Fitting a minibinder to a HicB-like antitoxin

A protein surface that mixes hydrocarbon with charge poses a double problem: a binder must cover the nonpolar atoms without stranding the charged groups away from water. On this HicB-like antitoxin domain from Candidatus Curtissbacteria, aliphatic residues lie among acidic ones on a helix, next to a stretch of strands and a polar loop. The binder is a 71-residue miniprotein that presents its first and third helices to this site.

Target sequence: MKLPLTIKVFHEGTSKDAPWVSYNPELDVASCGPTEKKARENLKEAIDIVLSGAKEDGNLKELLRESGFELDEGKIKPPKVSVEEIVFPTI

Starting binder sequence: SYFRMLLNFSERMLNILEKEATEEEKEILKALREELDRMEEEGDEKLIKEARKLARTLIEAMFAYVKRKRQ

Co-folded model of the target and the binder:
Amino acid sequence: MKLPLTIKVFHEGTSKDAPWVSYNPELDVASCGPTEKKARENLKEAIDIVLSGAKEDGNLKELLRESGFELDEGKIKPPKVSVEEIVFPTI
Amino acid sequence: SYFRMLLNFSERMLNILEKEATEEEKEILKALREELDRMEEEGDEKLIKEARKLARTLIEAMFAYVKRKRQ
Repeated sequence: MKLPLTIKVFHEGTSKDAPWVSYNPELDVASCGPTEKKARENLKEAIDIVLSGAKEDGNLKELLRESGFELDEGKIKPPKVSVEEIVFPTI
Repeated sequence: SYFRMLLNFSERMLNILEKEATEEEKEILKALREELDRMEEEGDEKLIKEARKLARTLIEAMFAYVKRKRQ
């Protein structure tokens, strides 16, 4: 099953060994790595572990609904995601 | 195997977390490293539930670490 996921990736310069941070807002899972690619891979692996564990515990549907997914007759709809702008005076 | 993947994942997370651990975190991470080492030495896939719990604990620790770095 393919589950659409939001991945936010950015460079965080205070870490020497793992400066790339990755974050999934739907599940509140974060990871990091030495490169953007590794940070993404580590995050996806972490998410797989979380979802697999929820499935083993019989809580997968509950976890997905709490994360904003809609579950309807074998269909999984992700939450809506947008990138928006606001007026910010200091830049 | 999935068991081996869990242990490899956990070791990678521990490697990251240990290098920049606070003093409070060091005791917890040491205990988690000892659990990982024990499971790696036994290598018995019937420990899969323990390996999953360790990985989940490290996922939560990683989230806390990332939050701390952003403050």

All structures and binding effects described here are computed, and however reasonable they look, none has been measured. Each variant is made from, and compared with, the parent, meaning the best design up to that point. Substitutions are always in the binder.

1. Leu6Tyr replaces a first-helix leucine that rests against the target's Ile49. The modelled interface deteriorates sharply, and the variant cannot be placed reliably on the target. With no trustworthy contacts to inspect, one can only suggest that a long, rigid ring with a polar tip fits poorly where a compact aliphatic group meets isoleucine.

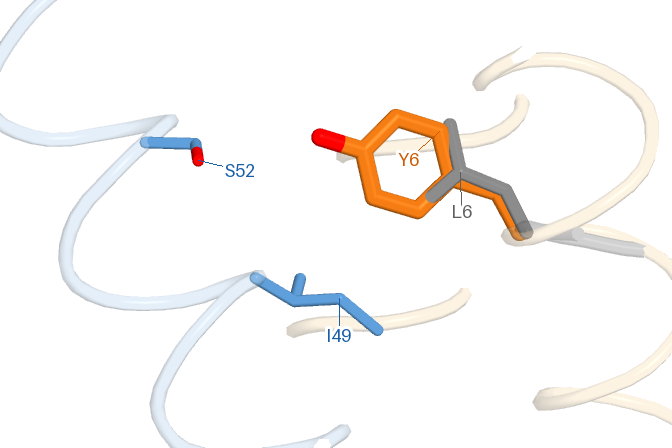
Leu6Tyr, laid onto the parent's pose near target Ile49 and Ser52, with the old side chain gray, the new one orange and target residues blue. In every panel, a dashed line is a polar contact in that particular model; only those that persist from model to model count as bonds in the text.

2. Val66Tyr/Lys69Pro alters the third helix, where Val66 lies against the target's Val21 and Ala30, and Lys69 only grazes its Glu12, Thr14 and Ser15. The pair is computed to be strongly unfavorable. Tyr66 adds a contact with target Cys32, but Pro69 makes no lasting contact, and the binder's Arg52, Met62 and Tyr65 each lose one. Tyrosine may crowd the strands and proline may distort the helix; the two effects cannot be separated.

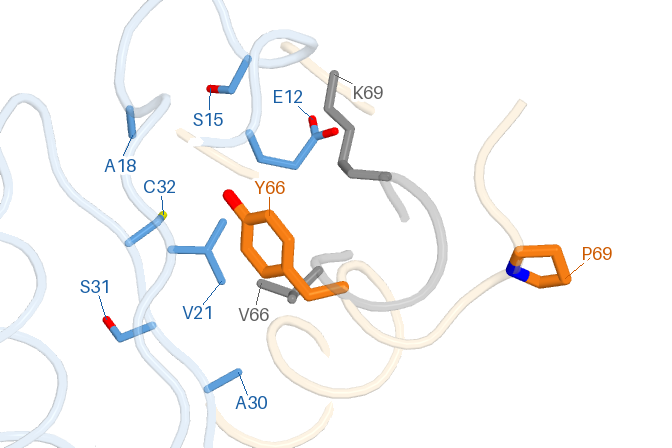
Val66Tyr/Lys69Pro, with target residues including Glu12, Ser15, Val21, Ala30 and Cys32.

3. Arg4Tyr/Lys69Ile changes a first-helix arginine with no regular partner on the target, along with the same loosely placed lysine. The modelled interface improves, and this variant becomes the parent. Tyr4 remains out of contact, whereas Ile69 lies against target Glu12 and forms a backbone hydrogen bond to Thr14. The binder's Tyr65 also gains a hydrogen bond to target Ser15, although its Met5 and Ile16 loosen. Better seating against the loop is a plausible explanation, but this pair alone cannot assign the credit.

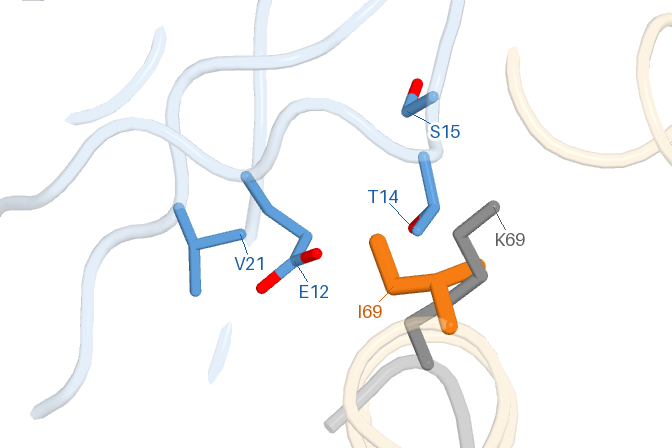
Lys69Ile, with target Glu12, Thr14, Ser15 and Val21.

4. Tyr2Arg replaces a ring at the start of the first helix that brushes the target's Asp48, Ile49 and Ser52. The substitution is computed to be neutral, and the parent keeps its tyrosine. Arg2 forms a salt bridge with target Asp48 and a hydrogen bond to Ser52. At the edge of an interface, such bonds may do little more than replace those the same groups make with water.

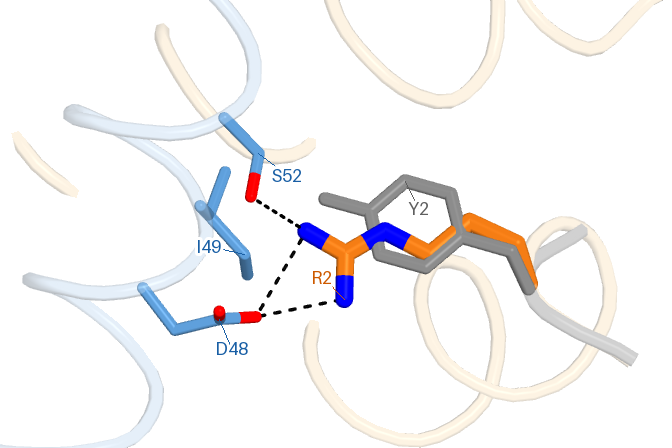
Tyr2Arg, with target Asp48, Ile49 and Ser52.

5. Ile69Ala trims the residue that meets the target's Glu12 and Thr14 to a methyl group. This is expected to hurt. Ala69 hardly reaches either partner, the backbone hydrogen bond disappears, and the binder's Glu20 and Tyr65 lose contacts with the same loop. Alanine has the same backbone atoms as isoleucine, so the larger side chain probably helps to hold the loop where these bonds can form.

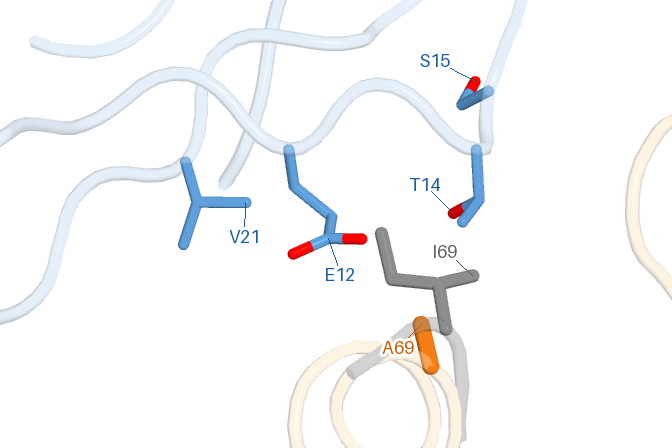
Ile69Ala, with target Glu12, Thr14, Ser15 and Val21.

6. Ile16Asn puts an amide in place of a first-helix side chain that lightly touches the target's Ala18, Cys32 and Asn42. The modelled interface deteriorates. Asn16 does settle against target Cys32, but the binder's Tyr65 loses both that cysteine and its hydrogen bond to Ser15. A small polar group may support the neighboring side chains less well than a nonpolar one.

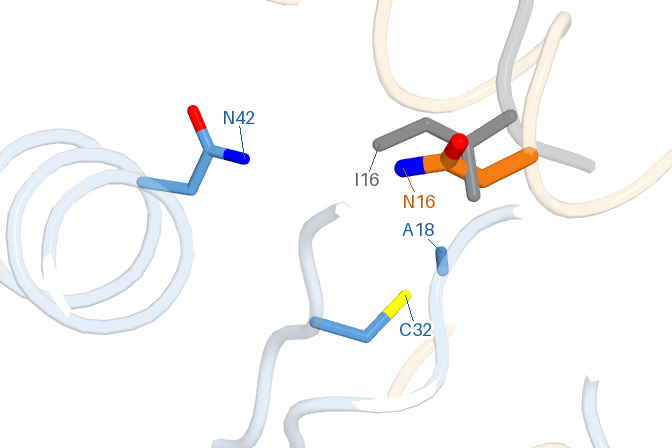
Ile16Asn, with target Ala18, Cys32 and Asn42.

7. Met13Gln exchanges a first-helix methionine lying against the target's Asn42 for a polar residue of similar length. The change is expected to hurt considerably. The binder shifts, with Gln13 now touching target Val29 and Ala30 and hydrogen bonding to the Ala30 backbone. Hydrogen bonds from binder Arg12 to target Asn42 and from binder Tyr65 to target Ser15 are lost. The amide seems to find its partner at the expense of the wider fit.

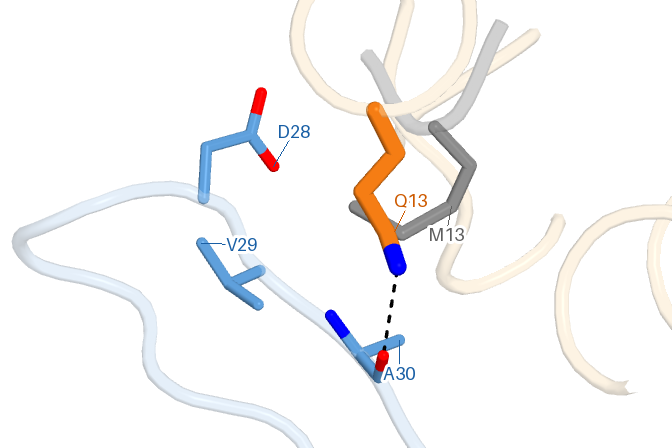
Met13Gln, with the parent laid onto the new pose, near target Asp28, Val29 and Ala30.

8. Tyr2Ile/Arg56Lys changes the lightly engaged tyrosine and a third-helix arginine that leans on the target's Val50. The result is computed to be highly unfavorable. Neither new residue maintains a contact, and binder Ile69 loses its backbone hydrogen bond to target Thr14. Lysine preserves the charge but may cover valine less well than arginine does, though the loss of the ring at position 2 could matter as much.

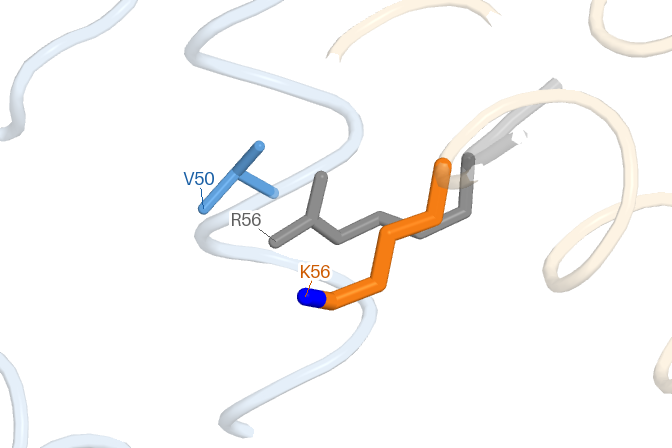
Arg56Lys, with target Val50.

9. Glu20Ser/Val66Leu involves both helices. Glu20 hydrogen bonds to the target's Ser15 and to the backbone of its Lys16 and Asp17, despite the nearby negative charge of Asp17, while Val66 covers target Val21 and Ala30. The modelled interface deteriorates markedly. Ser20 no longer engages the loop. Leu66 extends to target Ser31 and Cys32, but binder Met62 loses its contact with Ser31, and binder Arg12 and Tyr65 lose hydrogen bonds. Serine is probably too short, and leucine may displace its neighbors; either could account for the loss.

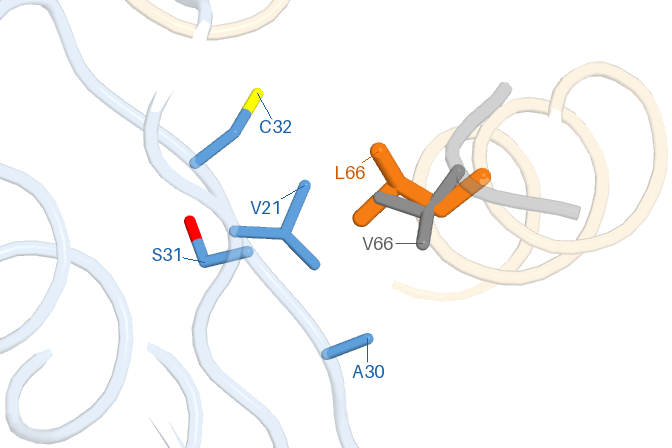
Val66Leu, with target Val21, Ala30, Ser31 and Cys32.

10. Met5Phe introduces a ring in the first helix, where methionine now only skims the target's Asp48 and Ile49. The substitution is expected to help and is carried forward into a new parent. Phe5 rests on target Glu45 and Ile49. Its broad, rigid face can plausibly cover both the isoleucine and the methylene groups of the glutamate, a reminder that charged residues also offer nonpolar surface.

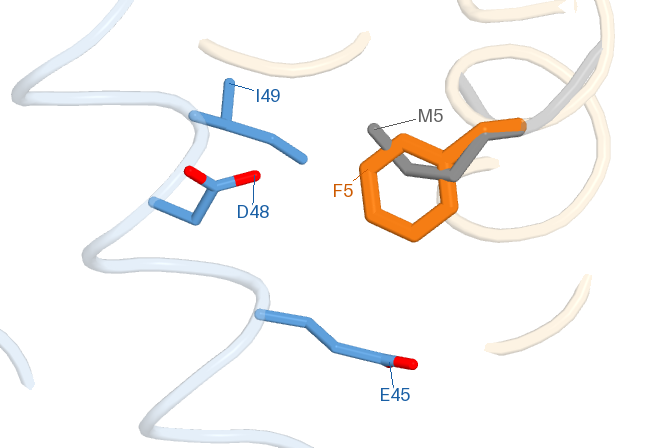
Met5Phe, with target Glu45, Asp48 and Ile49.

11. Lys67Arg swaps one basic residue for another at a third-helix position with no persistent target contact. The modelled interface is essentially unchanged, and the parent is retained. Arg67 finds no partner either, so little effect would be expected from this conservative change.

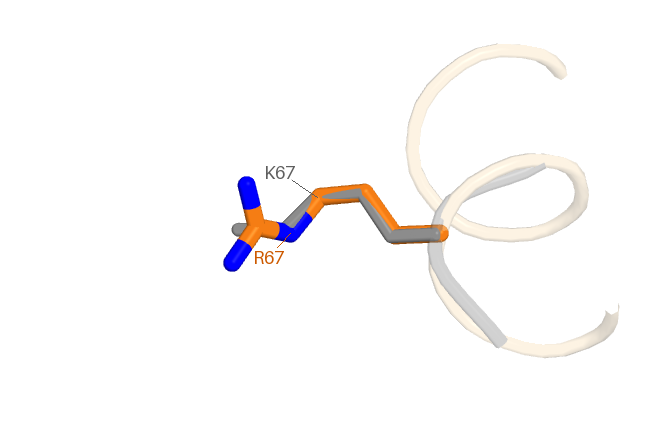
Lys67Arg, with no target residue close enough to be drawn.

12. Phe9Asp replaces a first-helix ring that spans the target's Glu45, Ala46 and Ile49. This is computed to be unfavorable. Asp9 still touches Ile49 but brings its negative charge close to Glu45. Binder Tyr2 gains hydrogen bonds to target Asp48 and Ser52, while binder Met13 and Glu20 lose contacts. Lost nonpolar coverage and charge repulsion probably outweigh the new bonds at the edge.

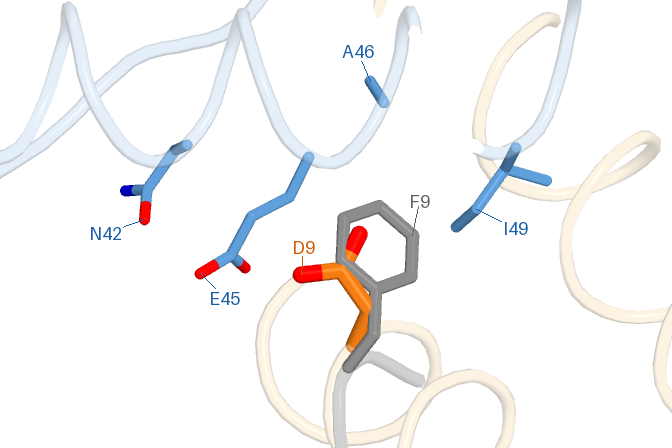
Phe9Asp, with target Asn42, Glu45, Ala46 and Ile49.

13. Phe5Leu/Phe9Met turns both rings that cover the target's Glu45 and Ile49 into smaller nonpolar side chains. The pair is expected to hurt severely, and no dependable binding arrangement emerges. Hydrophobic character alone appears insufficient here, although the share of each substitution is unresolved.

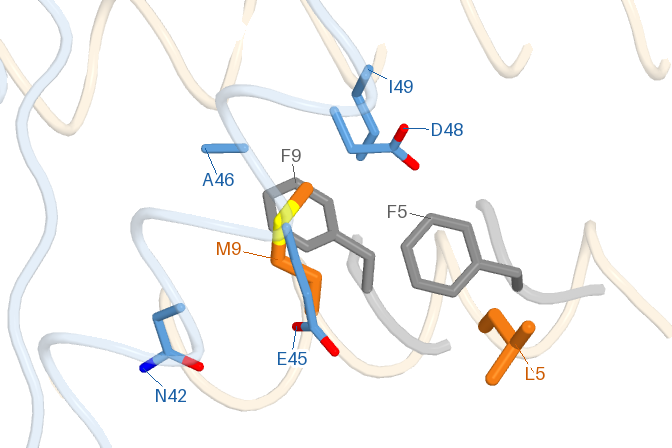
Phe5Leu/Phe9Met, laid onto the parent's pose, with target residues including Glu45, Ala46 and Ile49.

14. Tyr2Ser/Phe9Trp shrinks the residue that brushes the target's Asp48, Ile49 and Ser52 and enlarges the ring over its Glu45, Ala46 and Ile49. The modelled interface deteriorates greatly. Ser2 is out of contact, while Trp9 keeps all three of phenylalanine's partners. The contacts do not explain so large a loss. The indole may fit awkwardly, or position 2 may need a long side chain such as tyrosine or arginine.

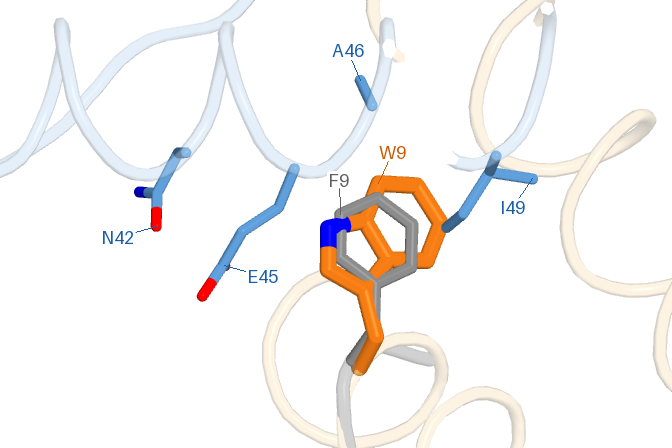
Phe9Trp, with target Asn42, Glu45, Ala46 and Ile49.

15. Lys19Ala removes a first-helix side chain that lies along the target's Asp17. The computed effect is negligible, and the parent stands. Ala19 retains only a glancing contact with the aspartate, which suggests that this pairing contributes little despite its opposite charges.

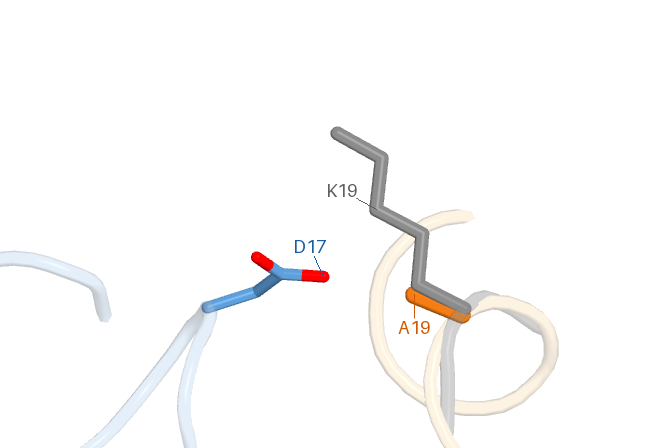
Lys19Ala, with target Asp17.

16. Phe5Leu, now on its own, removes one of the rings over the target's Glu45 and Ile49. It is computed to be unfavorable. Leu5 makes no sustained contact, so, like methionine, it seems unable to match the ring's coverage. The penalty is smaller than in variant 13, implying that Phe9Met adds to the damage there.

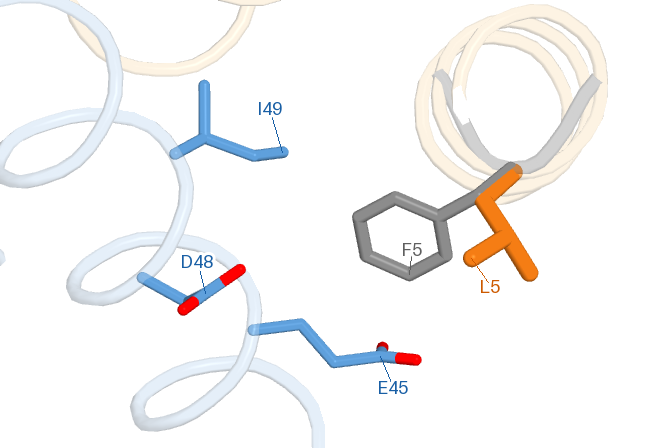
Phe5Leu, with target Glu45, Asp48 and Ile49.

17. Arg12His/Met62Asn replaces a first-helix arginine that forms a salt bridge with the target's Glu45 and a third-helix methionine that covers its Ser31 and Cys32. The combination is expected to hurt badly, and the binder's position becomes uncertain. Histidine is shorter than arginine and mostly uncharged at neutral pH, while asparagine is shorter and more polar than methionine. Either change could remove an important support.

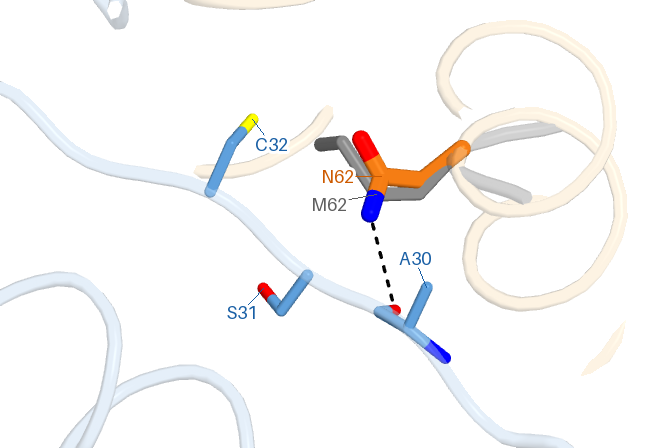
Met62Asn, with target Ala30, Ser31 and Cys32.

18. Ile16Trp places a large ring where isoleucine makes slight contact with the target's Ala18, Cys32 and Asn42. The modelled interface neither improves nor deteriorates appreciably, so the parent is kept. Trp16 spreads over target Pro19, Cys32, Gly33 and Pro34, and binder Arg70 gains a salt bridge with target Glu12. However, binder Lys19 parts from target Asp17, and binder Glu20 from target Ser15. The gains and losses apparently cancel.

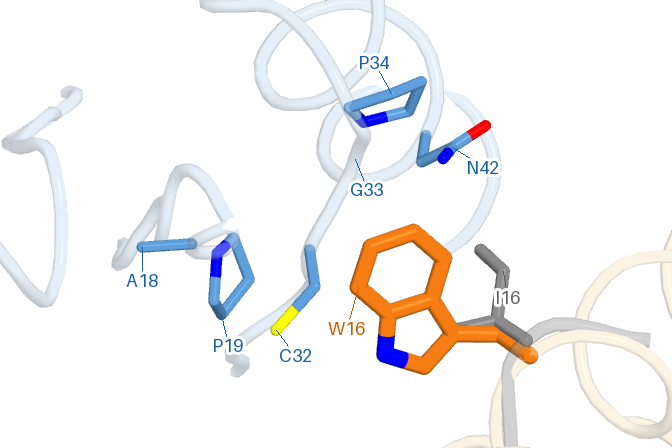
Ile16Trp, with target residues including Pro19, Cys32, Gly33 and Pro34.

The best design overall is variant 10, which differs from the starting binder by Arg4Tyr/Met5Phe/Lys69Ile. It is predicted to bind better than the starting design, and its interface is modelled with confidence.

Final binder sequence: SYFYFLLNFSERMLNILEKEATEEEKEILKALREELDRMEEEGDEKLIKEARKLARTLIEAMFAYVKRIRQ

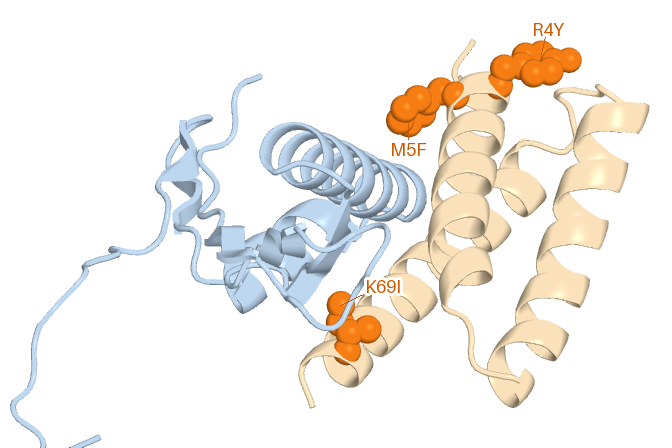
The whole final complex, with the target pale blue, the binder pale orange and the side chains that differ from the start shown as orange spheres.

The predictions favor a binder that covers the target helix around Ile49 with closely fitted nonpolar groups: phenylalanine at binder positions 5 and 9 and leucine at 6, with Ala55 and Ile59 meeting the same surface from the third helix. They prefer methionine to glutamine at position 13, and a nonpolar residue to asparagine at 16. At the target's loop they favor the bulk of isoleucine at binder position 69, accompanied by hydrogen bonds from binder Glu20 and Tyr65.

Binder Arg12 beside target Glu45, Arg56 over target Val50, and Met62 and Val66 on the target's strands also seem worth keeping, as do Tyr2 and Glu20, although the evidence for each comes from paired substitutions. Binder positions 19 and 67 tolerate the changes tried. The predictions argue against an acid at position 9 beside target Glu45, tyrosine at 6, and smaller side chains at 5 and 69. An added salt bridge or a larger contact patch brings no assured gain, especially when existing contacts are lost to make room for it.